The starting design was a 118-residue nanobody set against a helical face of a tetratricopeptide repeat protein from Glaesserella parasuis. All structures and binding outcomes here were predicted computationally, and none was measured in an assay.

Target: QDYHQAVKWYQKAAEQGRAEAQYNLGLMYDNGQGVNQDYHQAAKWYQKAAEQGHAKAQVNLGVMYDKGQGVNQDYHQAVKWYQKAAEQG

Starting nanobody: QVQLQESGGGLVQAGGSLRLSCAASGYTSGIFYVGWYRQAPGKEREFVAAISSRGGTNYADSVKGRFTISRDNAKNTVYLQMNSLKPEDTAVYYCAALGTGEGYHLYWGQGTQVTVSS

Folding the sequences together gives this model.
């Protein structure tokens, strides 16, 4: 499986504002798949997807705030993002 | 899979207090978020208060200063302490948990009635 090629395709779609691609690009940075792991980039892309209502991105962004990964730790921000995801269910 | 059971509802005079409990069972180690929501007859369900696994909290403006959410990890239970109750707090109160699993699923309890008489 060619993760480097997947990152290139997700990057293009994410830059076009496609929320699913923004979420997946965030995952790739979060996990170091096809790119070096980079929590700051992961949080950035999750936030873009989360702002568009992407529920999994909202949860992952909340976790990043809980752990202080790629953002300054902020339990209030974490619970607010979890709430947004929960309210879509 | 997570199961939630609310308790502690009932009839109370305005100005009184109640403590609601939301007991979780099943795969509870994966819960990131527990929220309380309420629904009055003929109205949409609205957010009341929430707590994360790390202790972050959020409250609806209408309950700030009167309600307190807390968590007892040893009992896998989240509490909603409701003070200075008003007739407009009358509703069915539901707890909801967001946990790990395929797709980050939201689990709901069956609700407990709170009735505040004037």

Residues are numbered sequentially along each chain, not by an antibody scheme. The binder's CDR1 lay across target V79, Y82, Q83 and A86, with CDR2 reaching toward D66, Y75 and K80, and CDR3 toward V59 and N60. Framework residues Y37 and F47 met target E87 and Q83. Each step mutated the best design so far, called the reference.

## Step 1: Y104->F

In CDR3, Y104 touched target V59 and hydrogen-bonded to N60. Y104->F likely made the binder neither tighter nor looser, and the reference stayed. Phenylalanine lay against target A55, K56 and V59, suggesting that nonpolar contact could replace the hydrogen bond.

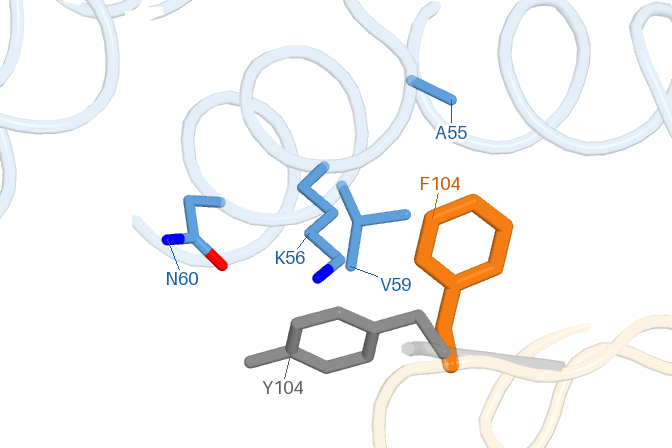
Y104->F beside target A55, K56, V59 and N60, with the old side chain gray, the new one orange and target residues blue. These views use one predicted model apiece and draw its polar contacts as dashes; some don't hold up in repeat predictions, and the text doesn't count them.

## Step 2: F32->I

F32 in CDR1 rested on target Y82. With F32->I, predicted binding went up, and this became the reference. Isoleucine kept that contact, while binder N58 gained one with target H76. The branched side chain may have fitted better, though the contacts do not show why.

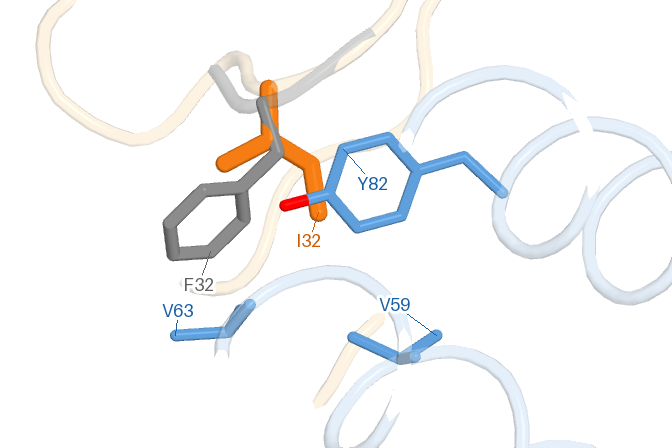
F32->I near target V59, V63 and Y82.

## Step 3: I32->F, R54->G, G56->S, Y104->H

I32 touched target Y82, and Y104 touched K56 and V59. In CDR2, R54 lay along target D66 and Y75, bonding to the D66 backbone, while G56 grazed Y75 and V79. The variant was predicted to bind far more weakly and was dropped. It could not be placed reliably, and no single mutation could be blamed.

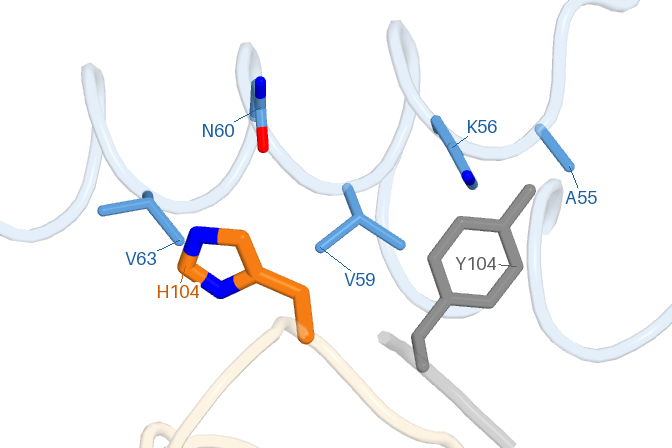
Y104->H near target K56, V59, N60 and V63.

## Step 4: Y33->H, I51->T, R54->S, T57->A

Y33 in CDR1 covered target V79, Y82, Q83 and A86. In CDR2, I51 brushed target V79, R54 held D66 and Y75, and T57 made a backbone hydrogen bond to H76. Against the reference, the modelled hold was far looser. No dependable pose emerged, perhaps because both loops gave up contact surface at once.

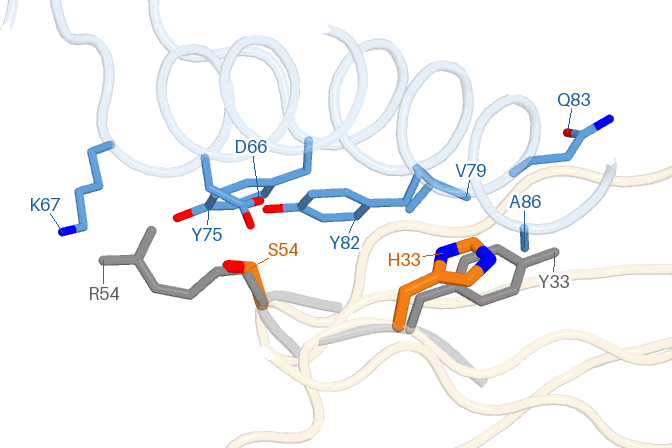
Y33->H and R54->S near target D66, Y75, V79 and Y82.

## Step 5: Y33->F

This mutation removed only the hydroxyl from the ring covering target V79, Y82, Q83 and A86. It likely made a looser binder and was not kept. Phenylalanine touched the same residues, so the contacts left the loss unexplained.

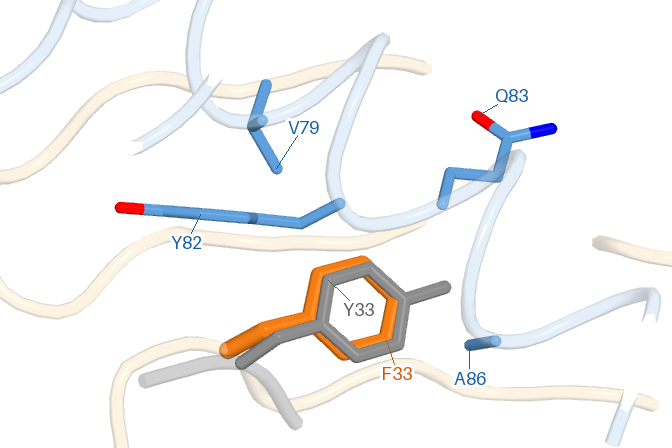
Y33->F against target V79, Y82, Q83 and A86.

## Step 6: Y33->F, S52->R, L98->S, L106->V

Y33 and CDR2's S52 both touched target V79 and Y82. In CDR3, L98 met target Y82, and L106 met A86 and G89. Predicted binding fell steeply, leaving the reference unchanged. The binding mode was uncertain; crowding at binder position 52 and the loss of both leucines were possible causes.

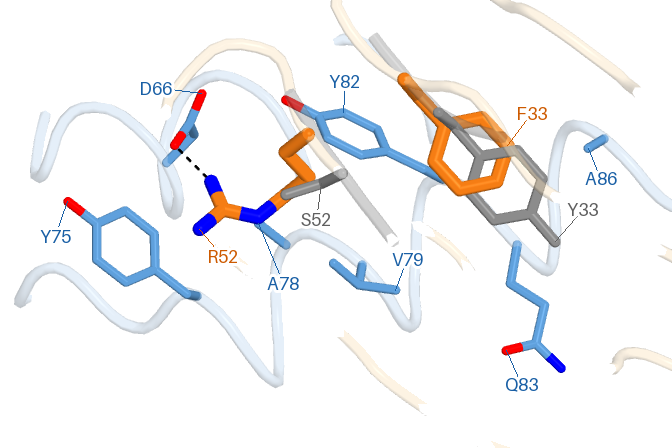
Y33->F and S52->R near target D66, V79, Y82 and Q83.

## Step 7: T100->K

T100 in CDR3 only skimmed target V59. The variant was predicted to bind about as strongly as the reference, which stayed. Lysine just reached target V63, apparently too peripheral a contact to matter.

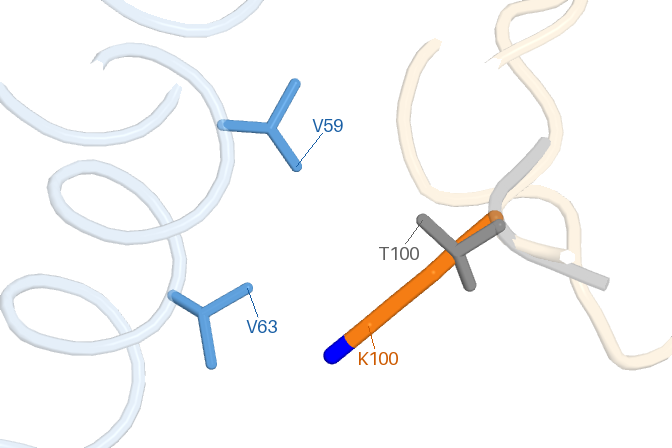
T100->K near target V59 and V63.

## Step 8: Y33->S

This mutation stripped away the ring spanning target V79, Y82, Q83 and A86. The computed hold was far looser, and the variant was discarded. With no trustworthy pose remaining after a lone mutation, the large aromatic side chain appeared to anchor the interface.

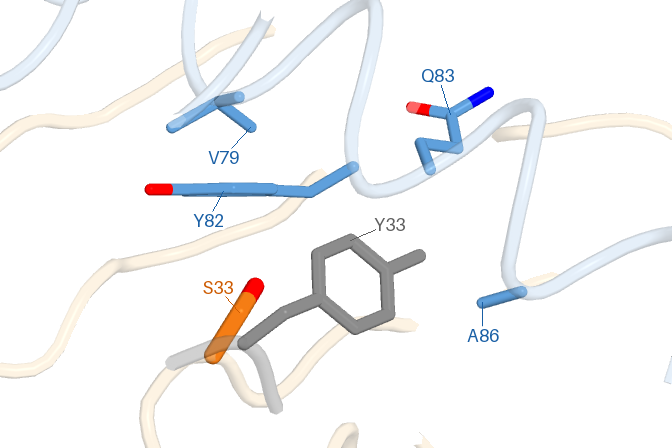
Y33->S near target V79, Y82, Q83 and A86.

## Step 9: S53->G

S53 in CDR2 had no consistent partner on the target. S53->G likely left binding about the same and was not adopted. Glycine found no partner either, so there was probably little to lose.

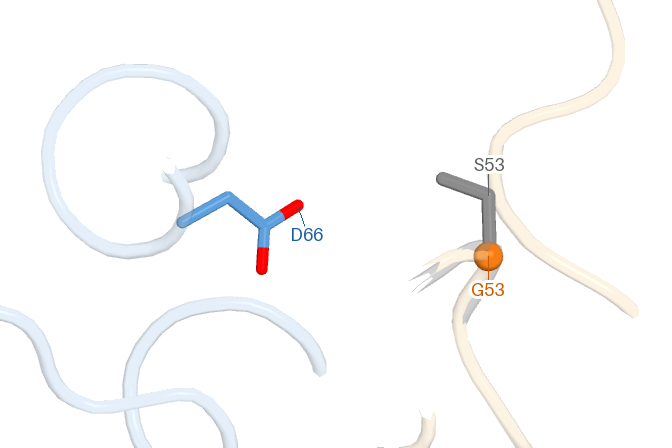
S53->G near target D66.

## Step 10: Y33->F, T100->S, L106->F

Y33 covered target V79, Y82, Q83 and A86, T100 skimmed V59, and L106 touched A86 and G89. Predicted binding rose, giving a new reference.

F106 bridged target V59, A85 and A86, F33 kept only Y82 and Q83, and S100 made no lasting contact. Framework Y37 reached target A86 and bonded to the Q83 backbone, and framework R45 bonded to the G89 backbone. Binder S52 and Y104 lost some contacts. Since Y33->F alone had been unfavorable, the larger nonpolar group at 106 was a plausible contributor, but it was never tested alone.

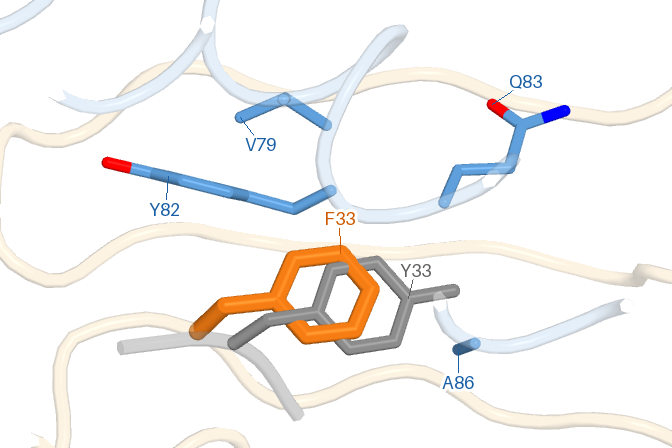
Y33->F against target V79, Y82, Q83 and A86.

## Step 11: I32->Y, R54->M, T57->W, Y104->V

I32 touched target Y82, R54 bonded to Y75 and the D66 backbone, T57 bonded to H76, and Y104 touched V59 and V63. The variant was predicted to bind far more weakly and was set aside. Y32 added target V63, W57 kept the backbone bond, and V104 lay on A55, K56 and V59. M54 stayed in place without hydrogen bonds, and binder Y37 and R45 lost theirs too. Those polar losses may have outweighed the new contacts.

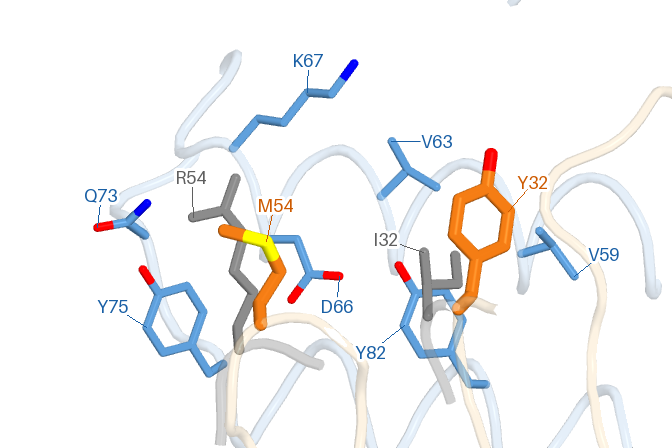
R54->M and I32->Y near target V63, D66, Y75 and Y82.

## Step 12: S52->G, L98->E, Y104->F

S52 grazed target D66 and V79, L98 touched V59 and Y82, and Y104 touched V59 and V63. The modelled hold was looser than that of the reference, which stayed. The binder adopted a different pose, with F104 on target H76 and E98 bonding to H76 and forming a salt bridge with K80. A charge probably suited the leucine's nonpolar site poorly, though it was not tested separately.

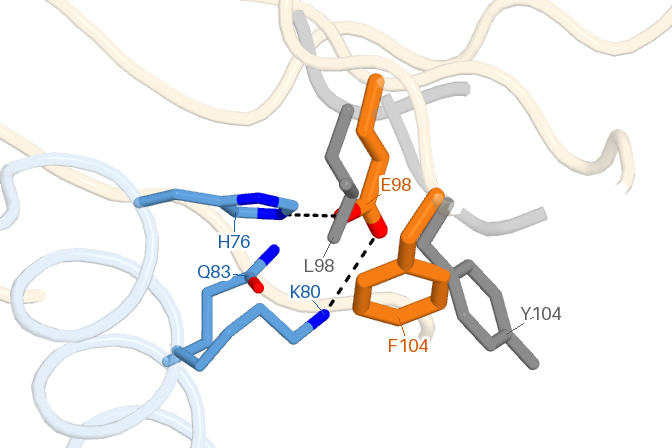
L98->E and Y104->F near target H76, K80 and Q83, with the old binder laid onto the new pose.

## Step 13: G56->A

G56 lay just within reach of target Y75, H76 and V79. G56->A likely made a tighter binder and became the reference. Alanine settled against those residues, and binder F33 and S52 regained target V79. The methyl group seemingly filled a small gap, outweighing R54's loss of target D66 and T57's lost bond to H76.

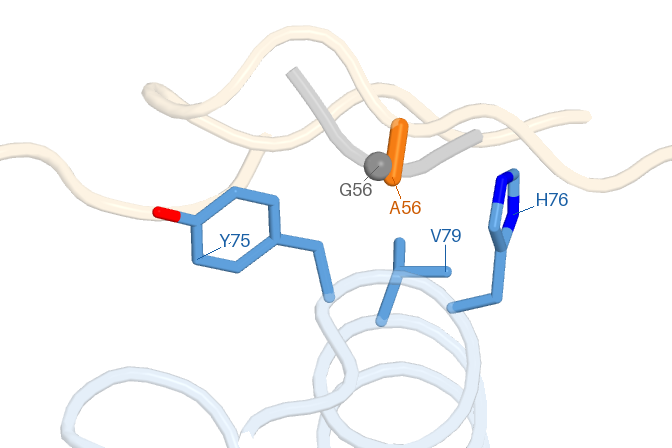
G56->A against target Y75, H76 and V79.

## Step 14: R54->G

R54 now leaned on target Y75 and hydrogen-bonded to it. With R54->G, predicted binding went down, and arginine was retained. Glycine made no regular contact, and binder A56 slipped off target V79, suggesting that the arginine had steadied CDR2.

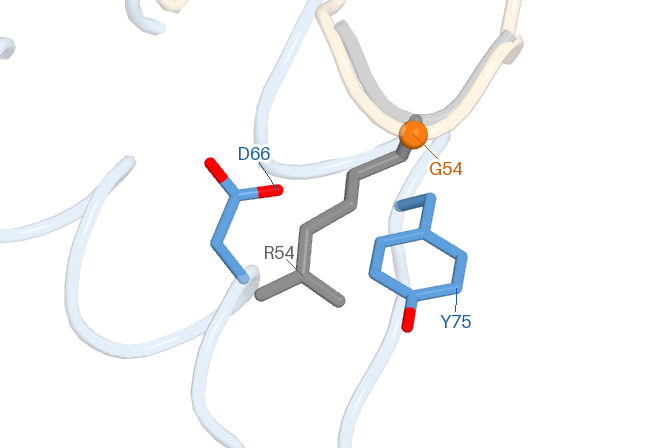
R54->G near target D66 and Y75.

## Step 15: F33->W, S52->G, S53->R, R54->G

F33 touched target V79, Y82 and Q83, S52 touched V79, S53 was free, and R54 held Y75. The variant was predicted to bind more strongly and became the reference.

W33 extended to target A86 and hydrogen-bonded to the V79 backbone, as its indole NH allows. R53 lay against target D66 and Y75, perhaps taking over from the arginine removed next door. Both glycines made only glancing contact, and binder A56 lost target V79. The gain belonged to the set as a whole.

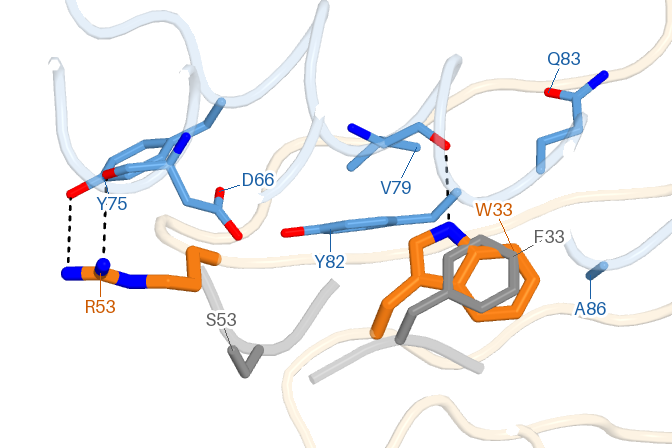
F33->W and S53->R against target D66, Y75, V79, Y82, Q83 and A86.

## Step 16: G52->E

G52 sat at the edge of target V79. The glutamate variant's predicted hold was far looser, and it was rejected. E52 touched target Y75, V79 and Y82 but brought its negative charge close to D66. Binder R53 lost target D66 and Y75, and framework W108 lost A86. Repulsion and crowding were the likely causes.

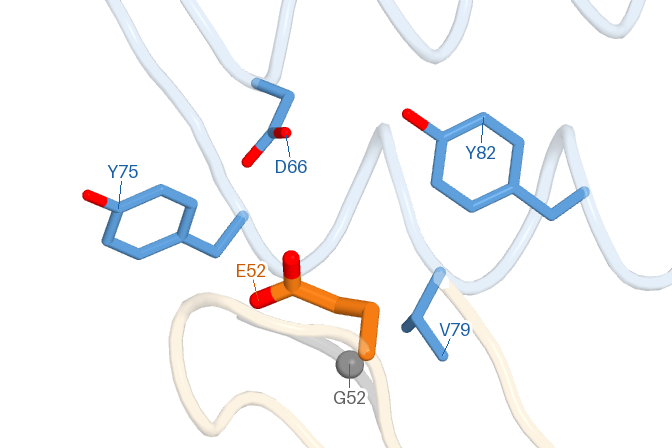
G52->E near target D66, Y75, V79 and Y82.

## Step 17: I32->Q

I32 still rested on target Y82. I32->Q likely made a looser binder, so isoleucine stayed. Glutamine hydrogen-bonded to target Y82, which apparently did not repay the lost nonpolar contact.

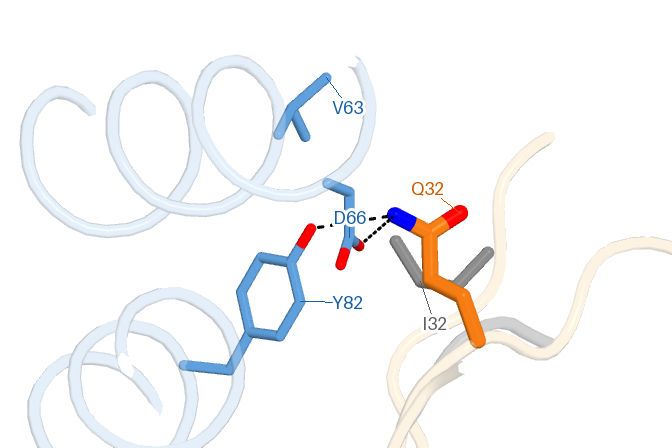
I32->Q near target V63, D66 and Y82.

## What the target favors

The best design came from step 15, carrying F32->I, Y33->W, S52->G, S53->R, R54->G, G56->A, T100->S and L106->F. It was predicted to bind far better than the start, with a confidently modelled interface.

Final nanobody: QVQLQESGGGLVQAGGSLRLSCAASGYTSGIIWVGWYRQAPGKEREFVAAIGRGGATNYADSVKGRFTISRDNAKNTVYLQMNSLKPEDTAVYYCAALGSGEGYHFYWGQGTQVTVSS

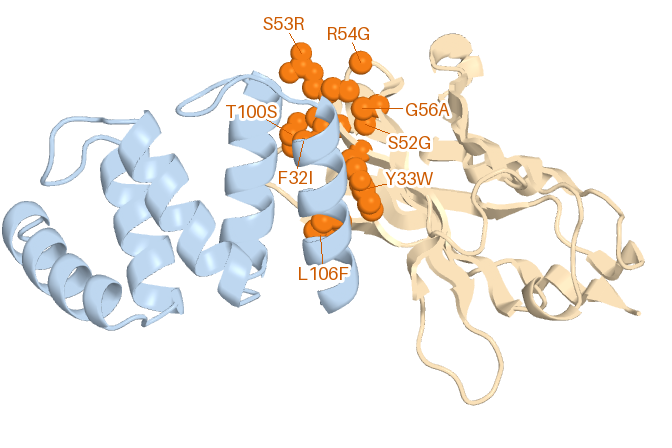
The final complex, with the target pale blue, the binder pale orange and side chains that differ from the start as orange spheres.

The predictions favored a large aromatic at binder position 33, covering target V79, Y82, Q83 and A86; the best design used tryptophan. Around it, they favored nonpolar side chains: I32 and L98 on target Y82, and F106 across V59, A85 and A86. Binder position 104, by target V59, accepted tyrosine or phenylalanine.

In CDR2, they favored a small residue at 52, alanine at 56 and an arginine at 53 or 54 facing target D66 and Y75. Binder Y37, F47 and N58, never mutated, held target Q83. The support for W33, R53 and F106 came only from combined mutations.

The predictions disfavored a small side chain at 33, an acid near target D66, removing the CDR2 arginine without replacement, and trading nonpolar contact with target Y82 for polar groups.